Engineer: The target is a phage head-tail adapter protein from the Terrabacteria group: MEFNEFKDRANFFHYVNEGPYPDDQEERNLYGCFCKLYNPSMKDREVLKATDKTICVTLIMRDPQEDYVPETNHIVKIDKRLYGNKLFNIEEIRQDTPDRNYITMVLSEV

The starting binder is a nanobody: EVQLVESGGGLVQAGGSLRLSCAASGFTFSRTSMDWYRQAPGKQRVVVASIYRSGAADYSNSVKGRFTISRDNAKNTVYLQMNSLKPEDTAVYYCAAMVKTPSGDYVQYWGQGTQVTVSS

Backbone model:
Amino acid sequence: MEFNEFKDRANFFHYVNEGPYPDDQEERNLYGCFCKLYNPSMKDREVLKATDKTICVTLIMRDPQEDYVPETNHIVKIDKRLYGNKLFNIEEIRQDTPDRNYITMVLSEV
Amino acid sequence: EVQLVESGGGLVQAGGSLRLSCAASGFTFSRTSMDWYRQAPGKQRVVVASIYRSGAADYSNSVKGRFTISRDNAKNTVYLQMNSLKPEDTAVYYCAAMVKTPSGDYVQYWGQGTQVTVSS
Repeated sequence: MEFNEFKDRANFFHYVNEGPYPDDQEERNLYGCFCKLYNPSMKDREVLKATDKTICVTLIMRDPQEDYVPETNHIVKIDKRLYGNKLFNIEEIRQDTPDRNYITMVLSEV
Repeated sequence: EVQLVESGGGLVQAGGSLRLSCAASGFTFSRTSMDWYRQAPGKQRVVVASIYRSGAADYSNSVKGRFTISRDNAKNTVYLQMNSLKPEDTAVYYCAAMVKTPSGDYVQYWGQGTQVTVSS
């Protein structure tokens, strides 16, 4: 089983309002990378209970350093069958293993 | 002015090998992640490999074990070594980079593409 490899693709976006209506948001690409995806841990599920979301996923990526600084108002799209038509909020960003230069994100469906 | 120029495409027999090059200019190459994408006839452009500023590399499942991405920061060049080529690898291959502008926005830049055709 190879679920722990950086084999899935994630793309990161920021929405900006460019028009006169609330739903006239423009999608701005920020970053794309290969990532690992996991079912949320018990701790991660505690975070998601505060948001009342139905679908959640834990994402691990190589730390992009200055190429991209993730923020919780960024949106994630994941190129994987069960996630491919969904938008994800970033609920938490953490660095679990500093000497490995990875970051972990807890994602919930918008 | 950001420029990405691919080369090395061509016609090759199935099971063969080909090496693509992408010469980059107009940005700080050594600090920028680089990608190879491909677009098969009638399909959307998809990423096949990425190489990060650290030199770490990741691959799509369709090419893992057969393709190798590498970079030479002294030459501002990224490479894609393609081995064990299959007819389904036939596509236009694009070099890409997401470059941060002075205003803080990110812009995706693409090369012109290079055709790879794998005959059976």

Where does it sit?

Analyst: On target strands carrying K7 to R9, R28 to F34 and R62, and loops carrying E5, F6, E66 and D67. Binder V47, S50, Y52 and D58 surround target F34, while salt bridges link binder D35 to target R9, D58 to R62, and R31 and R53 to E66. Numbering is sequential along each chain, not an antibody scheme. All structures and binding outcomes here are computed rather than measured.

Engineer: The first round is T32S+A56S+M98L. What happens?

Analyst: T32 in CDR1 grazes target D67, A56 in CDR2 rests against target R62, and M98 in CDR3 lies on target N29 and L30. Predicted affinity falls, so the start remains the parent sequence. No reliable pose emerges to explain why.

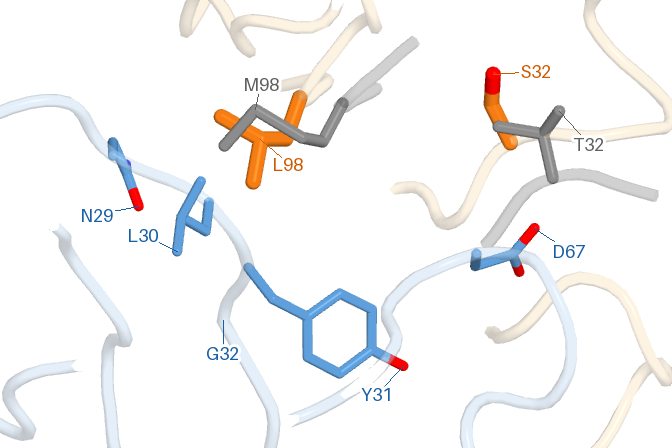
Binder edits M98L and T32S near target N29, L30 and D67, with old side chains gray, new ones orange and target residues blue. Each close-up shows one of several predicted models, with close polar atoms joined by dashes; the discussion ignores those that don't recur across predictions.

Engineer: What about R31N+S33H+R53H?

Analyst: Both arginines pair with target E66, and S33 hydrogen-bonds to target D67. The set is predicted to destabilize the complex. N31 skims target D67, H33 bonds to target Y31, and H53 meets target Q65. Binder Y37 gains a bond to target R9, but Y52 loses its bond to the target F34 backbone. Losing that and the salt bridges probably outweighs the gains.

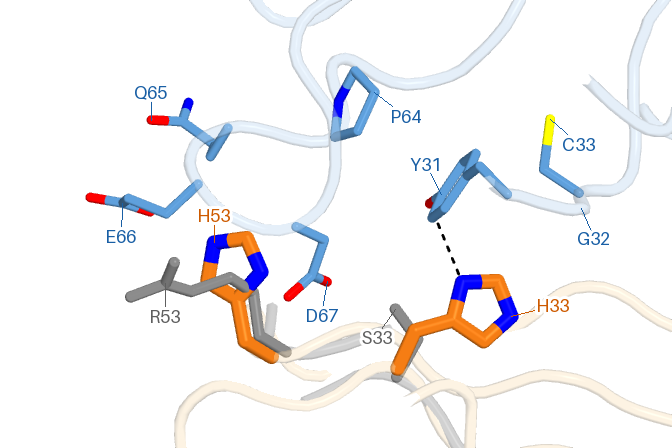
S33H and R53H near target Y31, Q65, E66 and D67.

Engineer: And T32S alone?

Analyst: T32 has only marginal contact with target D67. Predicted affinity holds about level, and the edit is not kept. S32 makes no lasting contact, though binder R53 gains a salt bridge to target D67. The threonine methyl seems dispensable.

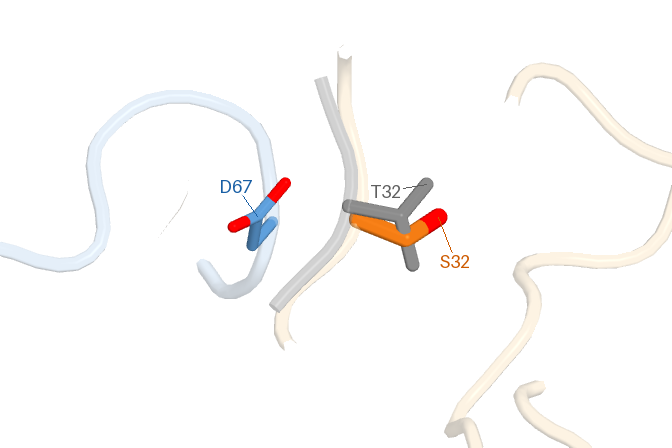
T32S beside target D67.

Engineer: How does R31S+T32R+D105E fare?

Analyst: R31 pairs with target E66, T32 grazes target D67, and D105 in CDR3 pairs with target R28. Predicted affinity is essentially unchanged, so the parent sequence stays. S31 gives up its bridge, R32 forms one with target D67, and E105 keeps target R28. One charge pair may simply replace another on this acidic loop.

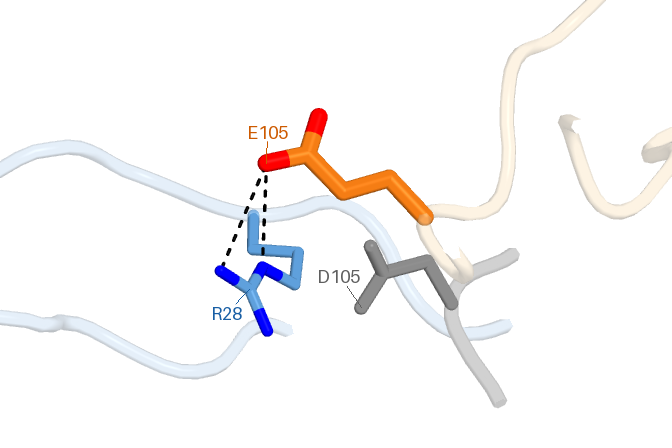
D105E beside target R28.

Engineer: What does Y59D do?

Analyst: Y59, in CDR2, only brushes target F6 and F34. The edit is predicted to stabilize the complex and enters the parent sequence. D59 makes a salt bridge and a backbone hydrogen bond with target K7. Binder S60 and N61 settle against target F34 and K7 respectively, while M98 leaves target L30. An underused ring gives way to a complementary charge, which likely anchors this stretch.

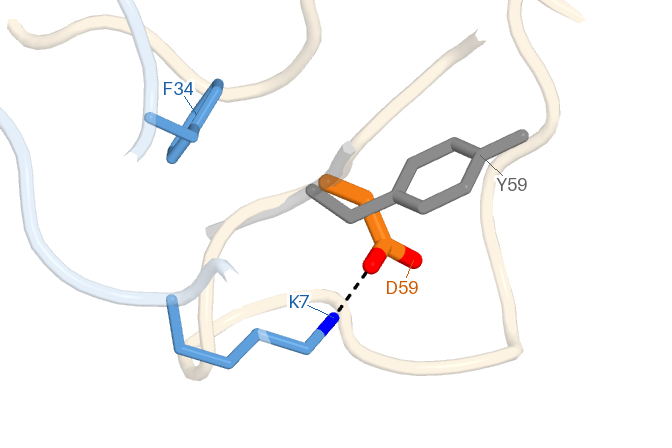
Y59D with target K7 and F34.

Engineer: And D58E+D59Y+M98L?

Analyst: D58 lies against target F6 and F34 and pairs with target R62, D59 holds target K7, and M98 touches target N29. Predicted affinity falls sharply, with no dependable pose. Undoing Y59D probably contributes, and a longer acid at 58 may fit poorly.

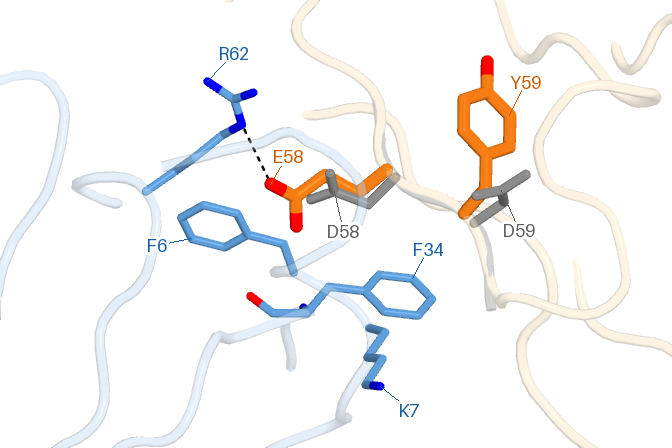
D58E and D59Y with target F6, K7, F34 and R62.

Engineer: What about S50A?

Analyst: S50, in CDR2, hydrogen-bonds to target R9 and contacts target F34. Predicted affinity hardly moves, and the parent sequence stays. A50 keeps the contact with the ring, suggesting that the hydroxyl's bond adds little.

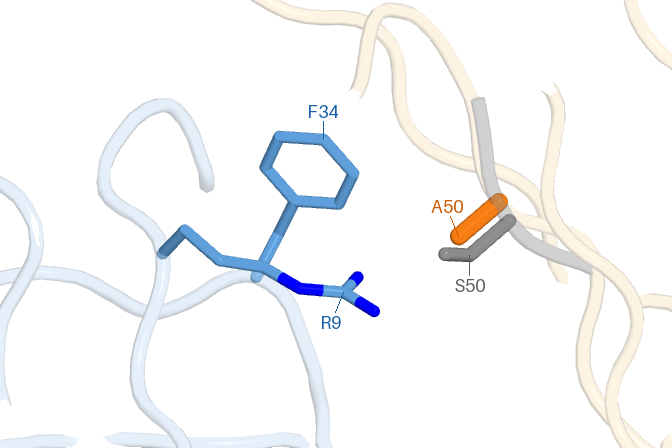
S50A with target R9 and F34.

Engineer: How about T32A+Y52F+A56K?

Analyst: T32 skims target D67. Y52 lies against target C33 and R62 and bonds to the target F34 backbone, and A56 also meets R62. These edits are predicted to destabilize the complex severely, leaving no trustworthy pose. Phenylalanine lacks the hydrogen-bonding hydroxyl, and lysine brings positive charge near an arginine; either could be responsible.

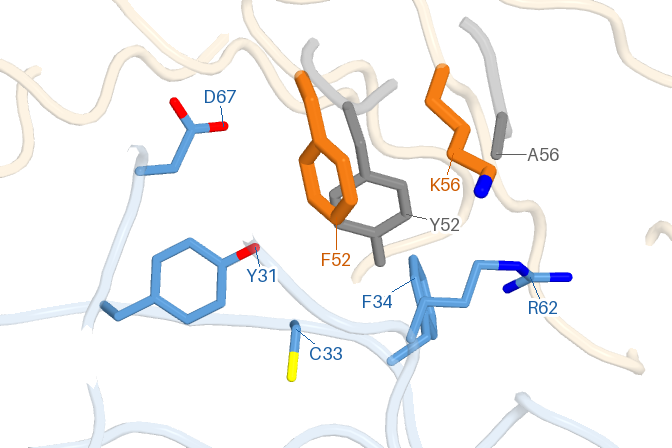
Y52F and A56K near target C33, F34 and R62.

Engineer: What comes of F29R+S50A+Y106H?

Analyst: F29 in CDR1 has no stable contact, S50 meets target R9 and F34, and Y106 in CDR3 rests on target L30 and bonds to the target D67 backbone. Predicted affinity rises, and all three join the parent sequence. R29 just reaches target E66, A50 keeps target F34, and H106 keeps target L30, which binder M98 regains. Added positive charge near the acidic loop may help, but the contacts don't clearly explain the gain.

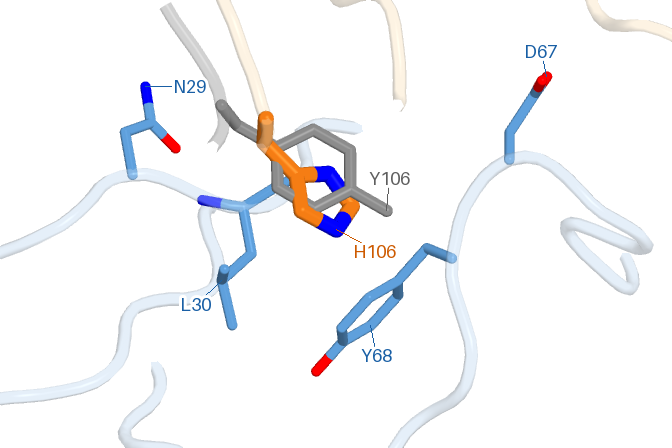
Y106H near target N29, L30 and D67.

Engineer: And A56Q+K100R+H106L?

Analyst: A56 contacts target R62, K100 in CDR3 brushes target E66, D67 and V69, and H106 contacts target L30. Predicted affinity falls. Q56 and L106 keep their partners and R100 grazes target D67, but binder S33 loses its bond to D67 and M98 slips off target L30. The cost may be indirect.

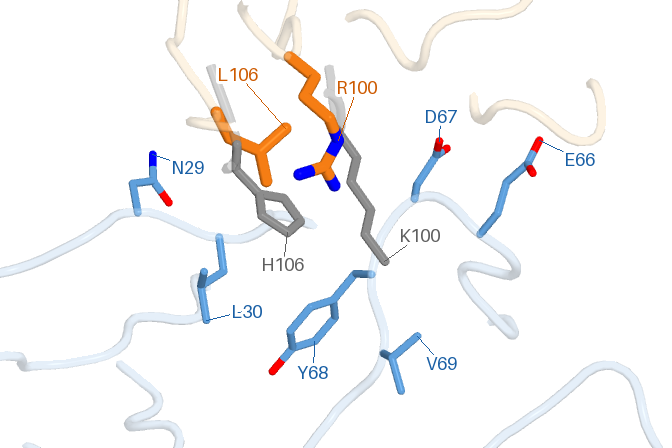
H106L and K100R near target L30, E66, D67 and V69.

Engineer: What about D35Q+A50Y+A57Y?

Analyst: D35 in CDR1 pairs with target R9, A50 sits against target F34, and A57 lightly touches target R62. Predicted affinity falls steeply, and the binder has no clear placement. Plausibly, tyrosine crowds the space beside target F34 while glutamine forfeits a charge pair.

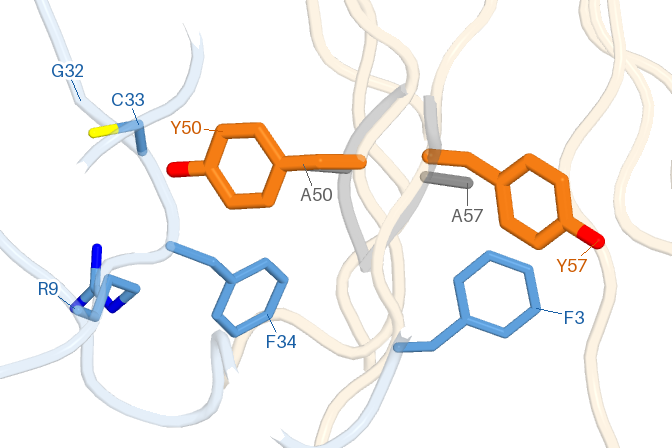
A50Y and A57Y near target R9, C33 and F34.

Engineer: How does A50S+M98P+H106T do?

Analyst: A50 touches target F34, M98 target N29 and L30, and H106 that same L30. The combination is predicted to destabilize the complex. S50 recovers its bond to target R9, T106 bonds to the backbone of target N29 and L30, and binder D105 pairs with target R28. However, P98 makes no steady contact and binder S33 loses target D67. Proline may distort the base of CDR3.

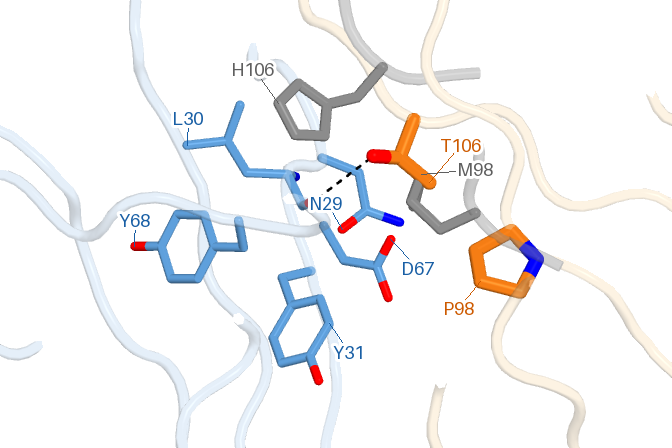
H106T and M98P near target N29, L30 and Y31.

Engineer: And M98F by itself?

Analyst: M98 lies on target N29 and L30. There is no appreciable shift in predicted affinity, so methionine stays. F98 also reaches target Y31, and binder D105 pairs with target R28, yet extra bulk here apparently buys little.

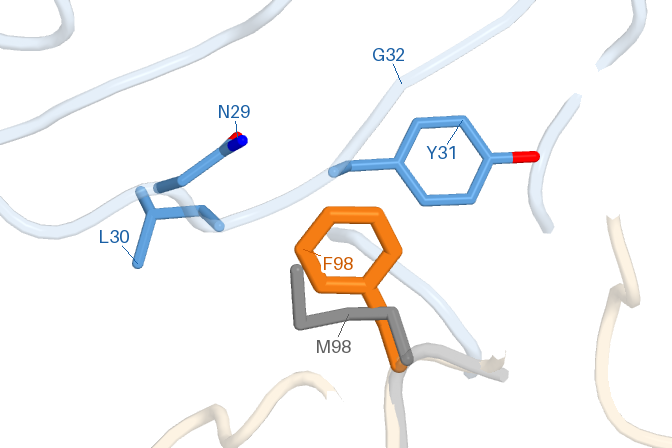
M98F with target N29, L30 and Y31.

Engineer: What happens with S33L+D59E+K100E?

Analyst: S33 bonds to target D67, D59 grips target K7, and K100 skirts the target's acidic loop. Predicted affinity falls. L33 contacts target Y31 instead, E100 grazes target E66, E59 loses the bonds to target K7, and binder D58 leaves target F6. Glutamate may be too long at 59, and repelled by the loop at 100.

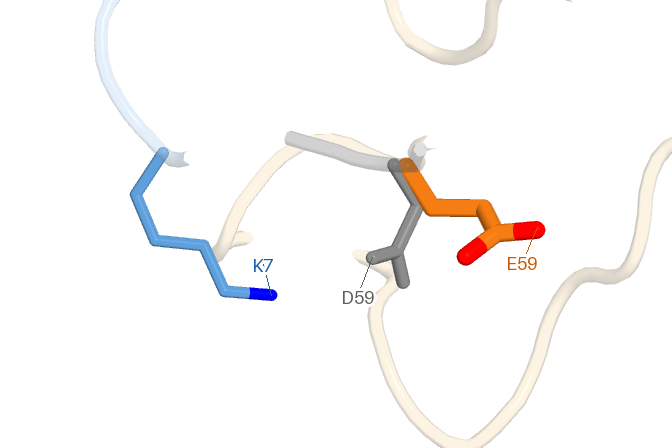
D59E beside target K7.

Engineer: What about A50D+K100A+H106F?

Analyst: A50 meets target F34, K100 brushes the acidic loop, and H106 rests on target L30. This is predicted to destabilize the complex greatly, and no pose is convincing. Burying a charge against target F34 is a plausible cause, though it is not isolated.

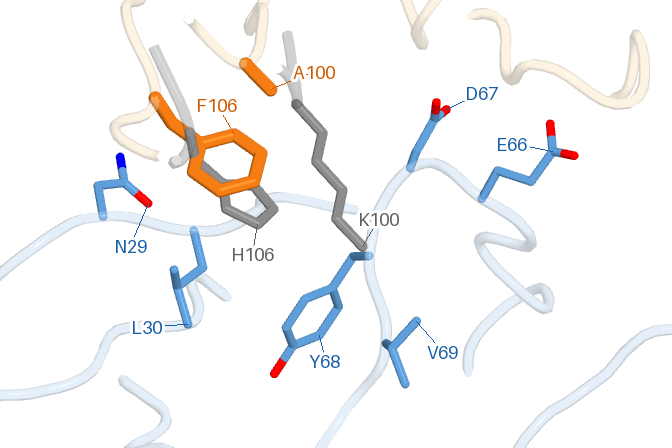
H106F and K100A near target L30, E66 and D67.

Engineer: And D35Y+Y52E+M98D?

Analyst: D35 pairs with target R9, Y52 engages target C33, F34 and R62, and M98 covers target N29 and L30. Predicted affinity falls a long way, with the pose unresolved. Removing a salt bridge while turning two packing side chains into acids probably asks too much.

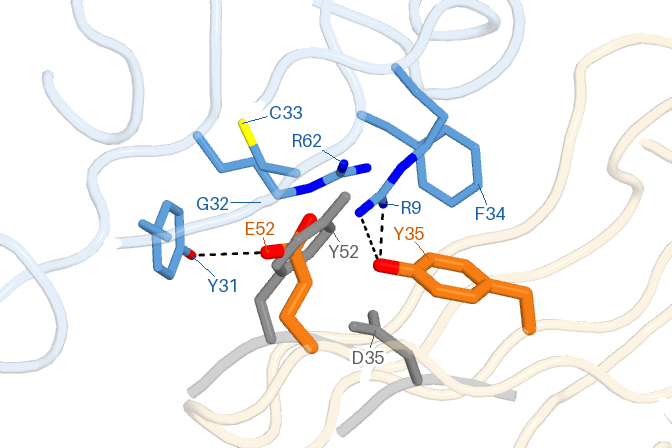
Y52E and D35Y with target R9, C33, F34 and R62.

Engineer: How about R29K+D58N+D59L?

Analyst: R29 skims target E66, D58 engages target F6, F34 and R62, and D59 holds target K7. The edits are predicted to destabilize the complex strongly. The new contacts are uncertain, but neutralizing both aspartates would remove the bridges to target R62 and K7, which seems the likeliest cause.

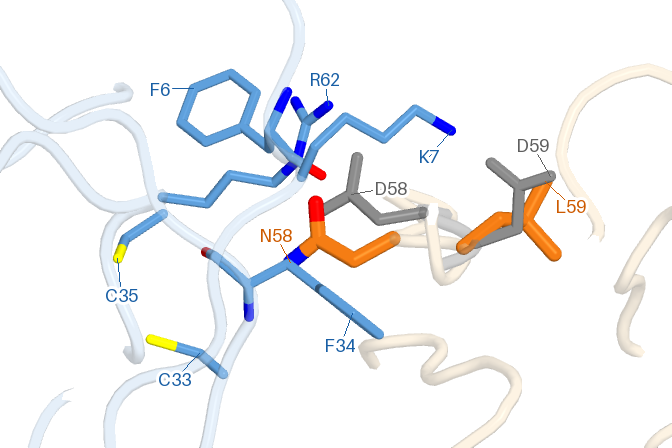
D58N and D59L, laid onto the parent sequence's pose, near target F6, K7, F34 and R62.

Engineer: What does T32S+A56S+M98A do?

Analyst: T32 now has no persistent contact, A56 touches target R62, and M98 lies on target N29 and L30. Predicted affinity rises, and all three are kept. S32 nestles against target D67 and hydrogen-bonds to it in place of binder S33. S56 keeps target R62, and A98 has no steady partner. Binder K100 now bonds to the target E66 backbone and lies against D67, while binder D105 leans on target R28. A smaller residue at 98 may let CDR3 settle. The first round had leucine there, but also a different parent sequence, so alanine cannot take sole credit.

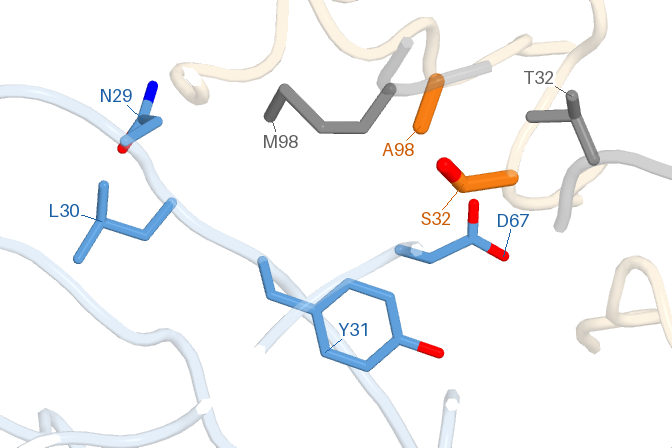
M98A and T32S near target N29, L30 and D67.

Engineer: Which design is best overall?

Analyst: The one carrying F29R+T32S+S50A+A56S+Y59D+M98A+Y106H, with predicted affinity far above the start: EVQLVESGGGLVQAGGSLRLSCAASGFTRSRSSMDWYRQAPGKQRVVVAAIYRSGSADDSNSVKGRFTISRDNAKNTVYLQMNSLKPEDTAVYYCAAAVKTPSGDHVQYWGQGTQVTVSS

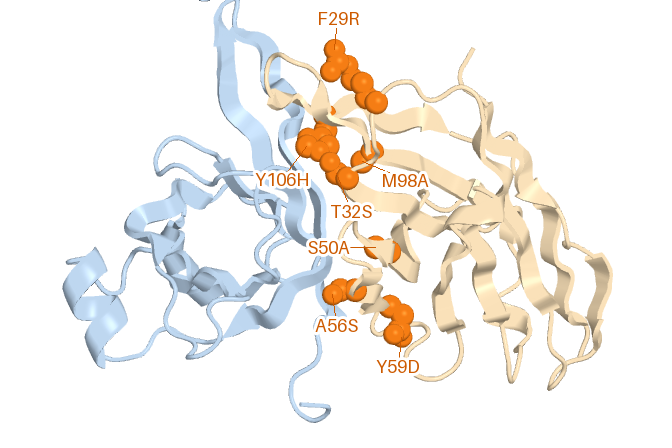
The final complex, with the target pale blue, the binder pale orange and side chains that differ from the start as orange spheres.

Engineer: So what does this target want from a binder?

Analyst: The predictions favor an interface centered on CDR2. Aspartates at 58 and 59 pair with target R62 and K7, and Y59D is the only gain traced to a single edit. Around target F34, they favor V47, Y52 with its hydrogen bond, and alanine or serine at 50. Position 56, beside target R62, also seems best small.

The target's E66 and D67 loop suits polar or basic partners, here S32, R53 and K100. In CDR3, an acid at 105 meets target R28 and H106 lies along target N29 and L30, while 98 needs no contact of its own.

The predictions disfavor neutralizing or lengthening the two aspartates, replacing Y52 or D35, bulk or charge at 50 and 56, and proline at 98. Those warnings come from combined edits, so each remains an inference.